A glutamate sat on a helix of the target, a toxin from Pseudomonadota, with its charged side chain beside a nonpolar patch of leucines, alanines and a phenylalanine. That mixed surface was the site for a nanobody. All structures, and every verdict on whether a swap helped, hurt or made no difference, came from computation rather than measurement.

Target: MKRIRLTPRALQDLDDIADYSLVAWGERQTAQYLADFEKRFQWLAENALLGRSRDEVAPGYRSIRQGSHLIFYVTEGETVVVIGVPHMSRDIEAYFSE

Starting nanobody: QVQLQESGGGLVQPGGSLRLSCAASGSISEFDTMGWYRQTPGNQRELVATITQLGVAIYADSLKGRFTISRENAENTVYLQMNSLKPEDTAIYYCKYLEFEWDGSSREYWGQGTQVTVSS

Modelled complex:
Amino acid sequence: MKRIRLTPRALQDLDDIADYSLVAWGERQTAQYLADFEKRFQWLAENALLGRSRDEVAPGYRSIRQGSHLIFYVTEGETVVVIGVPHMSRDIEAYFSE
Amino acid sequence: QVQLQESGGGLVQPGGSLRLSCAASGSISEFDTMGWYRQTPGNQRELVATITQLGVAIYADSLKGRFTISRENAENTVYLQMNSLKPEDTAIYYCKYLEFEWDGSSREYWGQGTQVTVSS
Repeated sequence: MKRIRLTPRALQDLDDIADYSLVAWGERQTAQYLADFEKRFQWLAENALLGRSRDEVAPGYRSIRQGSHLIFYVTEGETVVVIGVPHMSRDIEAYFSE
Repeated sequence: QVQLQESGGGLVQPGGSLRLSCAASGSISEFDTMGWYRQTPGNQRELVATITQLGVAIYADSLKGRFTISRENAENTVYLQMNSLKPEDTAIYYCKYLEFEWDGSSREYWGQGTQVTVSS
């Protein structure tokens, strides 16, 4: 089982998701949505090769959907590095140009 | 099956600071959120702040910037740093532990509360 590490950008994305979700859905639904992200990260620890290849973004990048968001990640040895968590409607090329 | 031990409350002057702590013990979940709520007489408990195991925090909008939540996962302990305290912050502060199961079910646990009083 691989370890999970989040980049500063991925953590900021989750903070932004939490802030938005609190306003839109309230605290209980936000807590559940964040827990579902954490469950998905644990799933990736054992299933990192099952994500969609995103080599068009950068070599080795993969993504998987969670809720209304995409989790972008890469594998570095025994660690899955979560690179970012953009909303699925976001222009991916623009997101990674920032 | 989760016990919560709160500490750090007390009496403080306006403009002062306090740091609350809450340690969770017992059957600790793989997926949980810890946080703080507060209650004044005659009112419902209201959110102050929560934080996940990964450090994702949310705050009541009016408290953002004055209060900071943090967490030590190795000790299952959450902290609330309260700065620039105002008389309106006077309340009983309750620690909350919210755990999630893989099936989507959840369970919450509450501490006994700790009094914070802000007055001259």

Numbering ran sequentially along each chain, not by an antibody scheme. The glutamate, target E38, met the nanobody's F31 from CDR1 and T52 and L54 from CDR2, while CDR3 lay along the same helix. Each mutant was compared with its parent, the best design up to that point.

## Mutant 1: F100V

The CDR3 swap F100V gave a poorer predicted binder. The phenylalanine had covered target A31, Q32 and A35, whereas valine reached only A35, and the nanobody's W102 also lost target Q42. Alanines leave a shallow surface on a helix, which a broad ring probably filled better. F100 stayed.

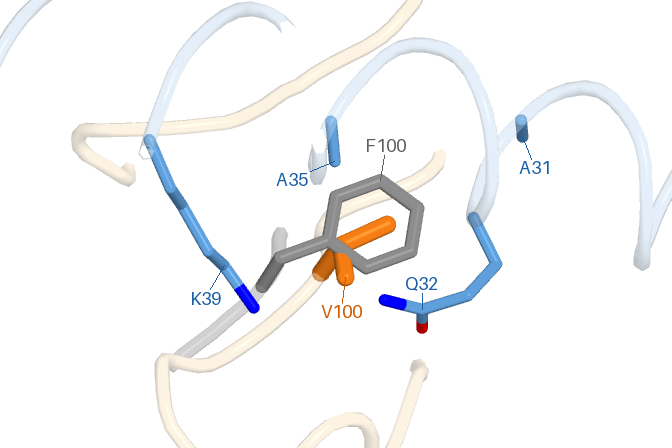
F100V, with the old side chain in gray, the new one in orange, and target A31, Q32, A35 and K39 in blue. The close-ups each come from a single predicted structure, whose polar contacts are dashed; the text goes by what most predictions agree on, which may be fewer bonds.

## Mutant 2: F100A

With F100A, predicted affinity fell sharply, and the nanobody could no longer be placed reliably. A methyl group presumably covered even less of target A31, Q32 and A35 than valine had: the smaller the side chain, the greater the loss.

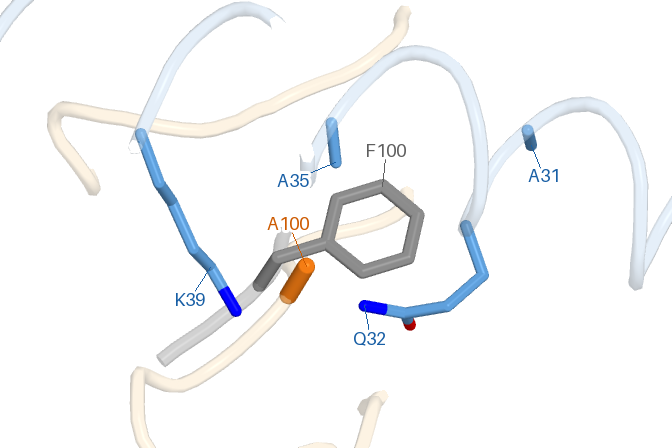
F100A beside target A31, Q32, A35 and K39.

## Mutant 3: T52K, V56Y, W102D

Combining T52K and V56Y in CDR2 with W102D in CDR3 had a strongly negative predicted effect. In the parent, T52 met target L34 and hydrogen-bonded to E38, V56 rested on L14 and L34, and W102 lay against K39 and Q42. No trustworthy complex emerged. Added bulk or charge could have spoiled any of these contacts, so no single swap could be blamed.

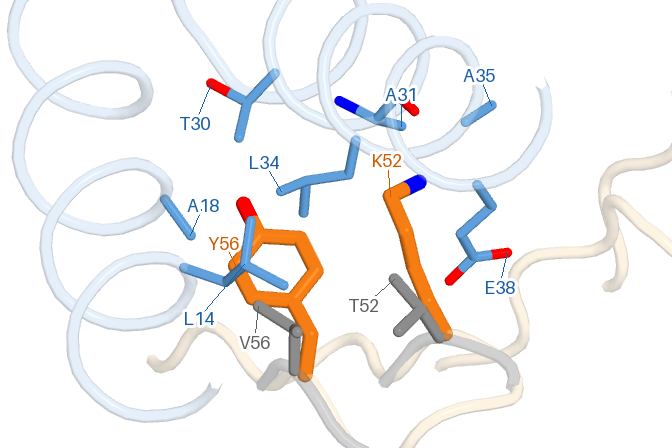
V56Y and T52K laid onto the parent's pose, near target L14, A18, L34 and E38.

## Mutant 4: D32N, T33I, L98F

The mutant carrying D32N and T33I in CDR1 and L98F in CDR3 was less likely to bind, by the model. Position 32 lost a faint contact with target E38, I33 gained A31, and position 98 moved from R28 to A31. The nanobody's I58 also picked up target L34. These contacts did not readily explain the decline, and the starting design remained the parent.

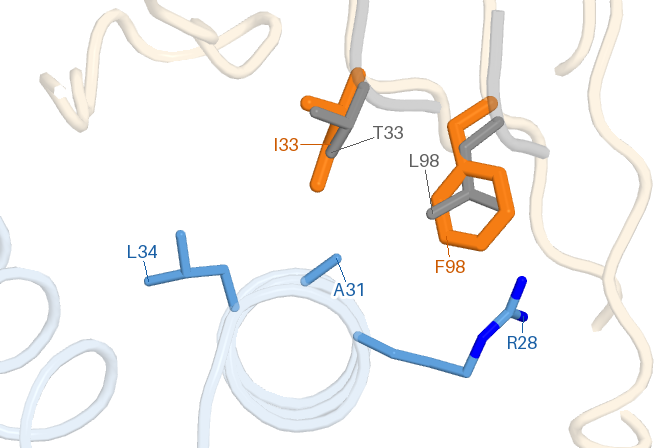
L98F and T33I with target R28, A31 and L34.

## Mutant 5: F31I, Q53V, E101G

F31I, Q53V and E101G, one swap in each CDR, together raised predicted affinity. F31 had contacted target E38, K39 and Q42; isoleucine kept the first two and traded Q42 for A35. Position 53 still only grazed target E38, and glycine preserved the backbone hydrogen bond from position 101 to target K39.

Isoleucine may have fitted the helix more closely, or removing a glutamate may have suited this rather acidic site. The contributions could not be separated, and all three swaps entered the new parent.

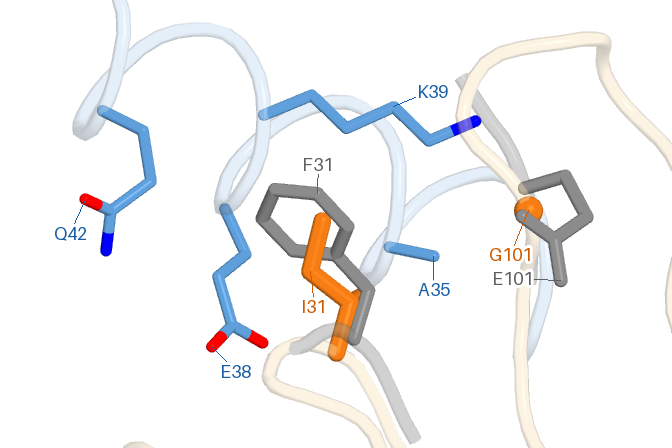
F31I and E101G against target A35, E38, K39 and Q42.

## Mutant 6: I31D, L54H, G101W

I31D, L54H and G101W made a much poorer predicted binder, with no dependable placement. Aspartate brought a negative charge near target E38, histidine replaced a leucine lying against target L6, E38 and F41, and tryptophan added bulk where the backbone had bonded to K39. Each was a plausible cause.

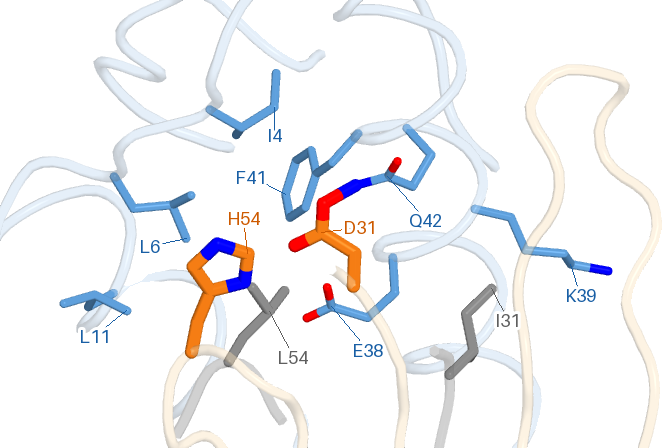
L54H and I31D among target L6, E38, K39 and F41.

## Mutant 7: G104I

After the lone CDR3 swap G104I, predicted affinity dropped steeply and the binding geometry became uncertain. Glycine had only brushed target Q32 and K39, so lost contacts explained little. The loop may have needed a backbone shape that glycine adopts easily, or lacked room for a branched side chain.

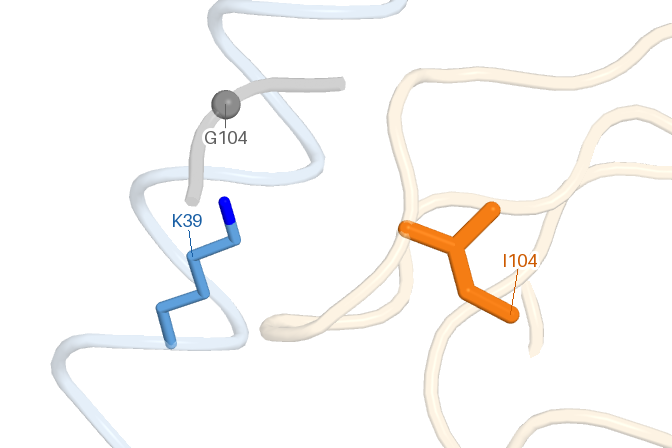
G104I laid onto the parent's pose, beside target K39.

## Mutant 8: I31V, T52D, L54W

For I31V, T52D and L54W together, the predicted effect was strongly negative. No reliable complex was available to show why. Valine shortened the side chain facing target A35, E38 and K39, aspartate put charge by L34 and E38, and tryptophan may have overfilled the space near L6 and F41.

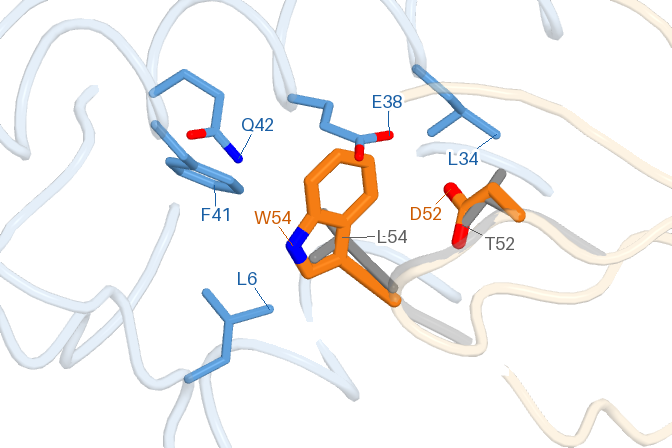
L54W and T52D overlaid on the parent's pose, with target L6, L34, E38 and F41.

## Mutant 9: I31R

I31R left the nanobody far less likely to bind, by the model, and without a well-defined position. Isoleucine had nestled against target A35, E38 and K39. Although arginine can pair with glutamate, here it also faced a lysine. The position seemed to prefer a nonpolar group lying along the carbon stems of those charged residues.

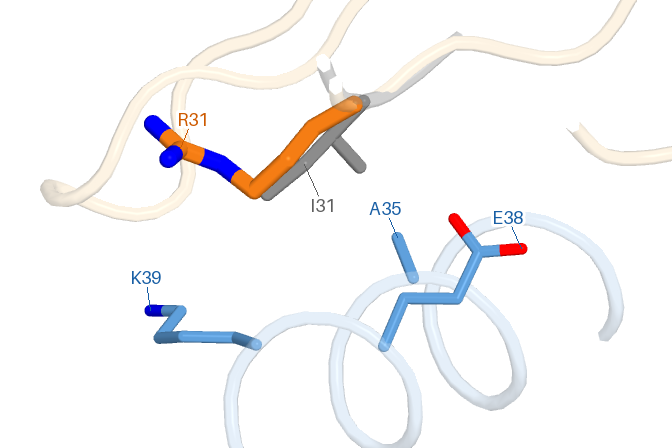
I31R next to target A35, E38 and K39.

## Mutant 10: V53I, K96R, G104I

With V53I in CDR2 and K96R and G104I in CDR3, predicted affinity fell a long way, and no convincing complex formed. All three parent residues had made only marginal contacts: V53 with target E38, K96 with E27, and G104 with Q32 and K39. G104I alone had caused a large loss in this same parent, so little could be learned about its companions.

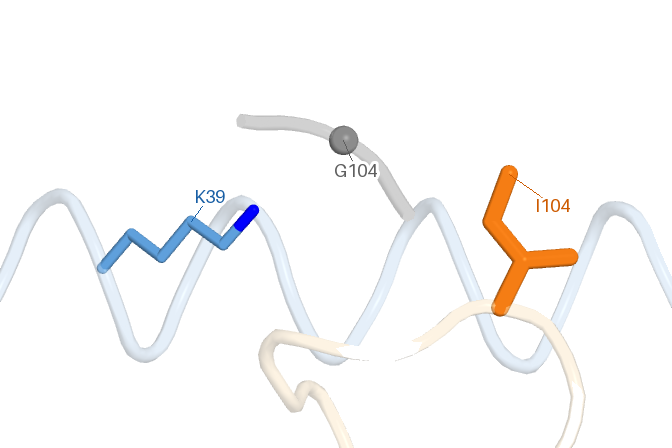
G104I from this mutant, laid onto the parent's pose near target K39.

## Mutant 11: V56N

V56N produced a far poorer predicted binder, which the model could not dock with confidence. This CDR2 valine had sat against target L14 and L34. Asparagine is similar in size, but its amide needs hydrogen-bond partners that leucine side chains cannot supply, so burying it was probably costly.

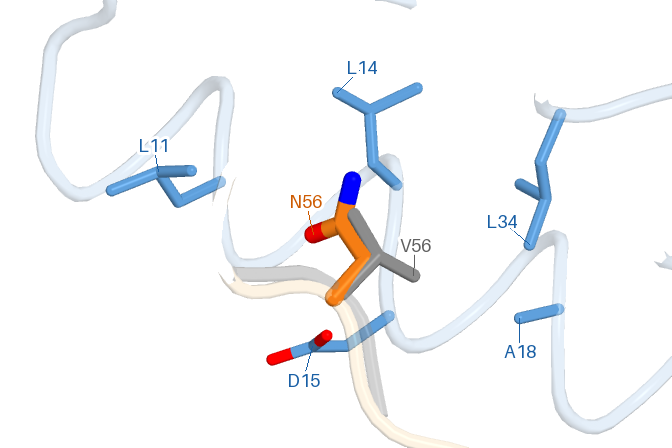
V56N set on the parent's pose, near target L14, A18 and L34.

## Mutant 12: T52H

The predicted effect of T52H was negative and large, leaving the complex unresolved. Threonine had fitted against target L34, close to E38. An imidazole ring was probably too big for that space. The earlier lysine and aspartate mutants, though confounded by other swaps, were also consistent with a need for something small and uncharged.

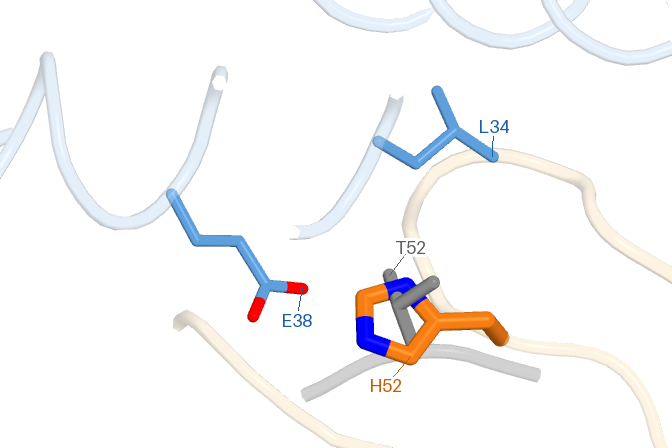
T52H with target L34 and E38.

## Mutant 13: V56Y

On its own, V56Y sharply lowered predicted affinity. Valine's contacts with target L14 and L34 gave way to no clear binding arrangement. Tyrosine offered ample nonpolar surface but likely did not fit. Taken with asparagine, it suggested that position 56 had to be both compact and nonpolar, and this swap may have sufficed to undermine mutant 3.

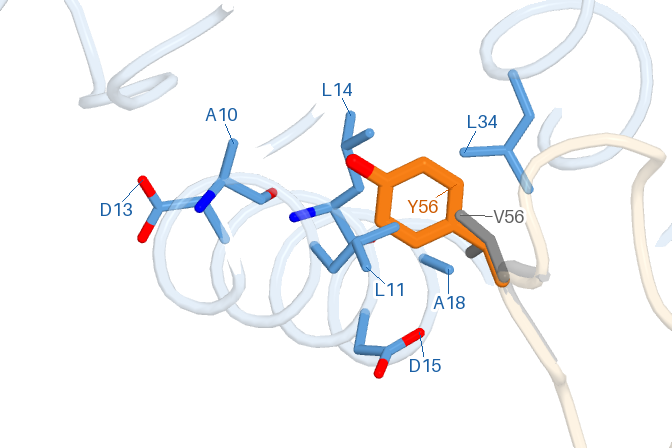
V56Y superposed on the parent's pose, among target L11, L14, D15 and L34.

## Mutant 14: I58T

The CDR2 mutant I58T was much less likely to bind, by the model, and its placement was unreliable. Isoleucine had spanned target A18, L22 and T30. Threonine kept the branched shape but was shorter and carried a hydroxyl, which presumably suited this largely nonpolar patch poorly. Mutant 5 remained the parent.

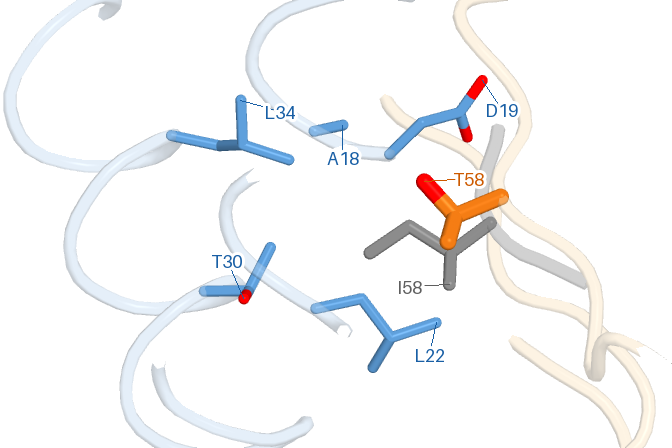
I58T laid onto the parent's pose, facing target A18, L22 and T30.

## Mutant 15: A57T

A57T, also in CDR2, gave a better predicted binder and became the parent. Alanine had only skimmed target D15 and D19; with threonine, a backbone hydrogen bond formed to D15, although the nanobody's L54 lost target L6. Threonine favors extended backbone shapes, so it may have helped by positioning the main chain.

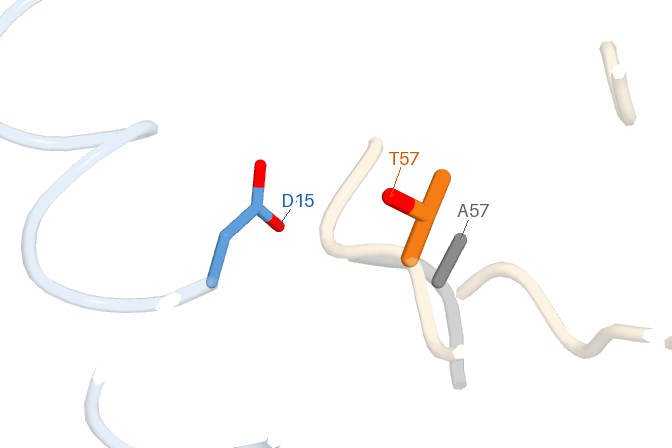
A57T beside target D15.

## Mutant 16: L54H

When L54H was made alone, predicted affinity fell. Leucine had rested on target E38 and F41. Histidine reached I4, L6 and E38 and hydrogen-bonded to E38, but gave up F41. The new contacts apparently did not repay the loss of leucine against an aromatic ring, or the cost of partly burying a polar group. L54 was kept.

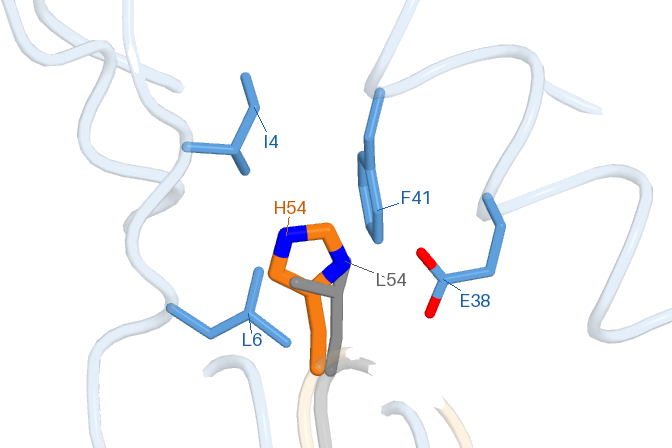
L54H among target I4, L6, E38 and F41.

## Mutant 17: V56F, I58Q, E108S

V56F, I58Q and E108S together had a severely negative predicted effect, and no credible complex remained. V56 had contacted target L14 and L34, and I58 had contacted A18 and L22. E108 in CDR3, originally salt-bridged to target R28, had no stable partner in this parent. Bulk at 56 and polarity at 58 echoed earlier losses, though neither swap was isolated.

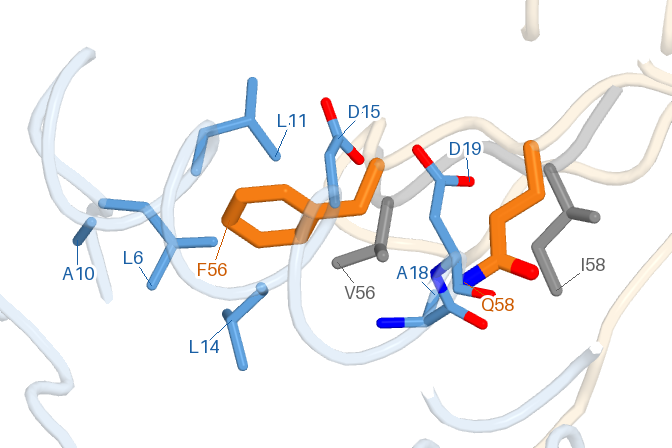
V56F and I58Q overlaid on the parent's pose, near target L11, L14, A18 and D19.

## Mutant 18: T33I

With T33I alone in CDR1, predicted affinity rose, and the swap was kept. Threonine had made no lasting contact, whereas isoleucine reached target A31, probably extending the nonpolar interface. The nanobody's L54 also gained a backbone hydrogen bond to target E38. The same swap had been part of mutant 4, whose decline therefore likely reflected the accompanying swaps or the different parent.

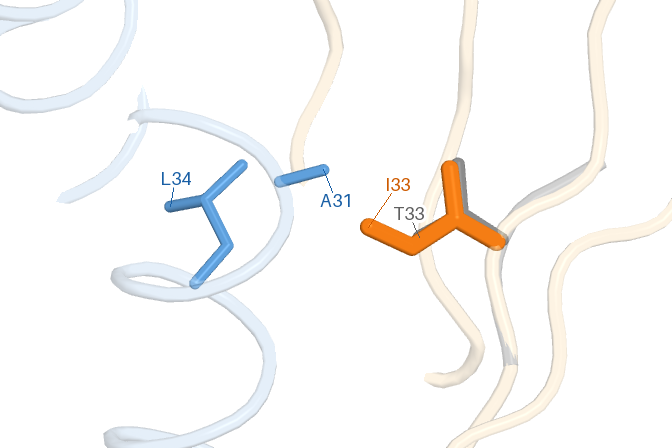
T33I with target A31 and L34.

## What the predictions favored

Mutant 18 was the best design overall, a far better predicted binder than the start. It carried F31I, T33I, Q53V, A57T and E101G.

Final nanobody: QVQLQESGGGLVQPGGSLRLSCAASGSISEIDIMGWYRQTPGNQRELVATITVLGVTIYADSLKGRFTISRENAENTVYLQMNSLKPEDTAIYYCKYLEFGWDGSSREYWGQGTQVTVSS

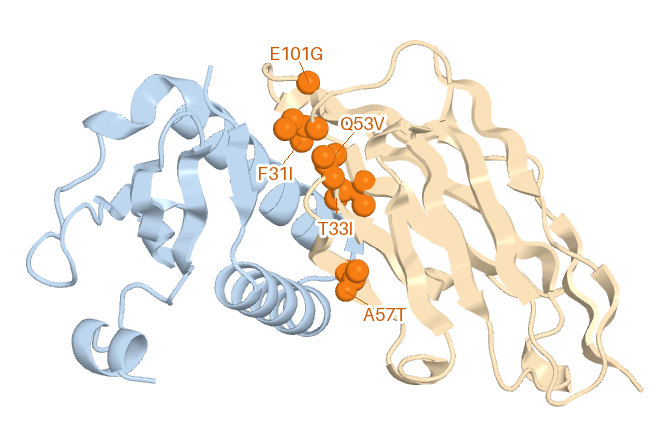
The whole final complex, with the target pale blue, the nanobody pale orange and the side chains that differ from the start as orange spheres.

In this confidently modelled interface, the predictions favored aliphatic side chains fitted to the target's helices: I31 on target A35, E38 and K39, I33 on A31, L54 on E38 and F41, V56 on L14 and L34, and I58 on A18. Broad rings had their place in CDR3, with F100 over target A31, Q32 and A35, and W102, never changed alone, against K39 and Q42.

Polar links completed the fit. The small T52 touched target L34 and hydrogen-bonded to E38, while L54, T57 and G101 made backbone hydrogen bonds with target E38, D15 and K39, respectively. In the untested framework, Y37 hydrogen-bonded to target E27 and K64 formed a salt bridge with D19.

The predictions disfavored shrinking F100, putting charge at 31, adding polarity at 54, 56 or 58, placing rings at 52 or 56, and adding bulk at G104. Despite the site's many charges, they favored nonpolar side chains of closely matched size, supported by hydrogen bonds from the backbone and a small threonine.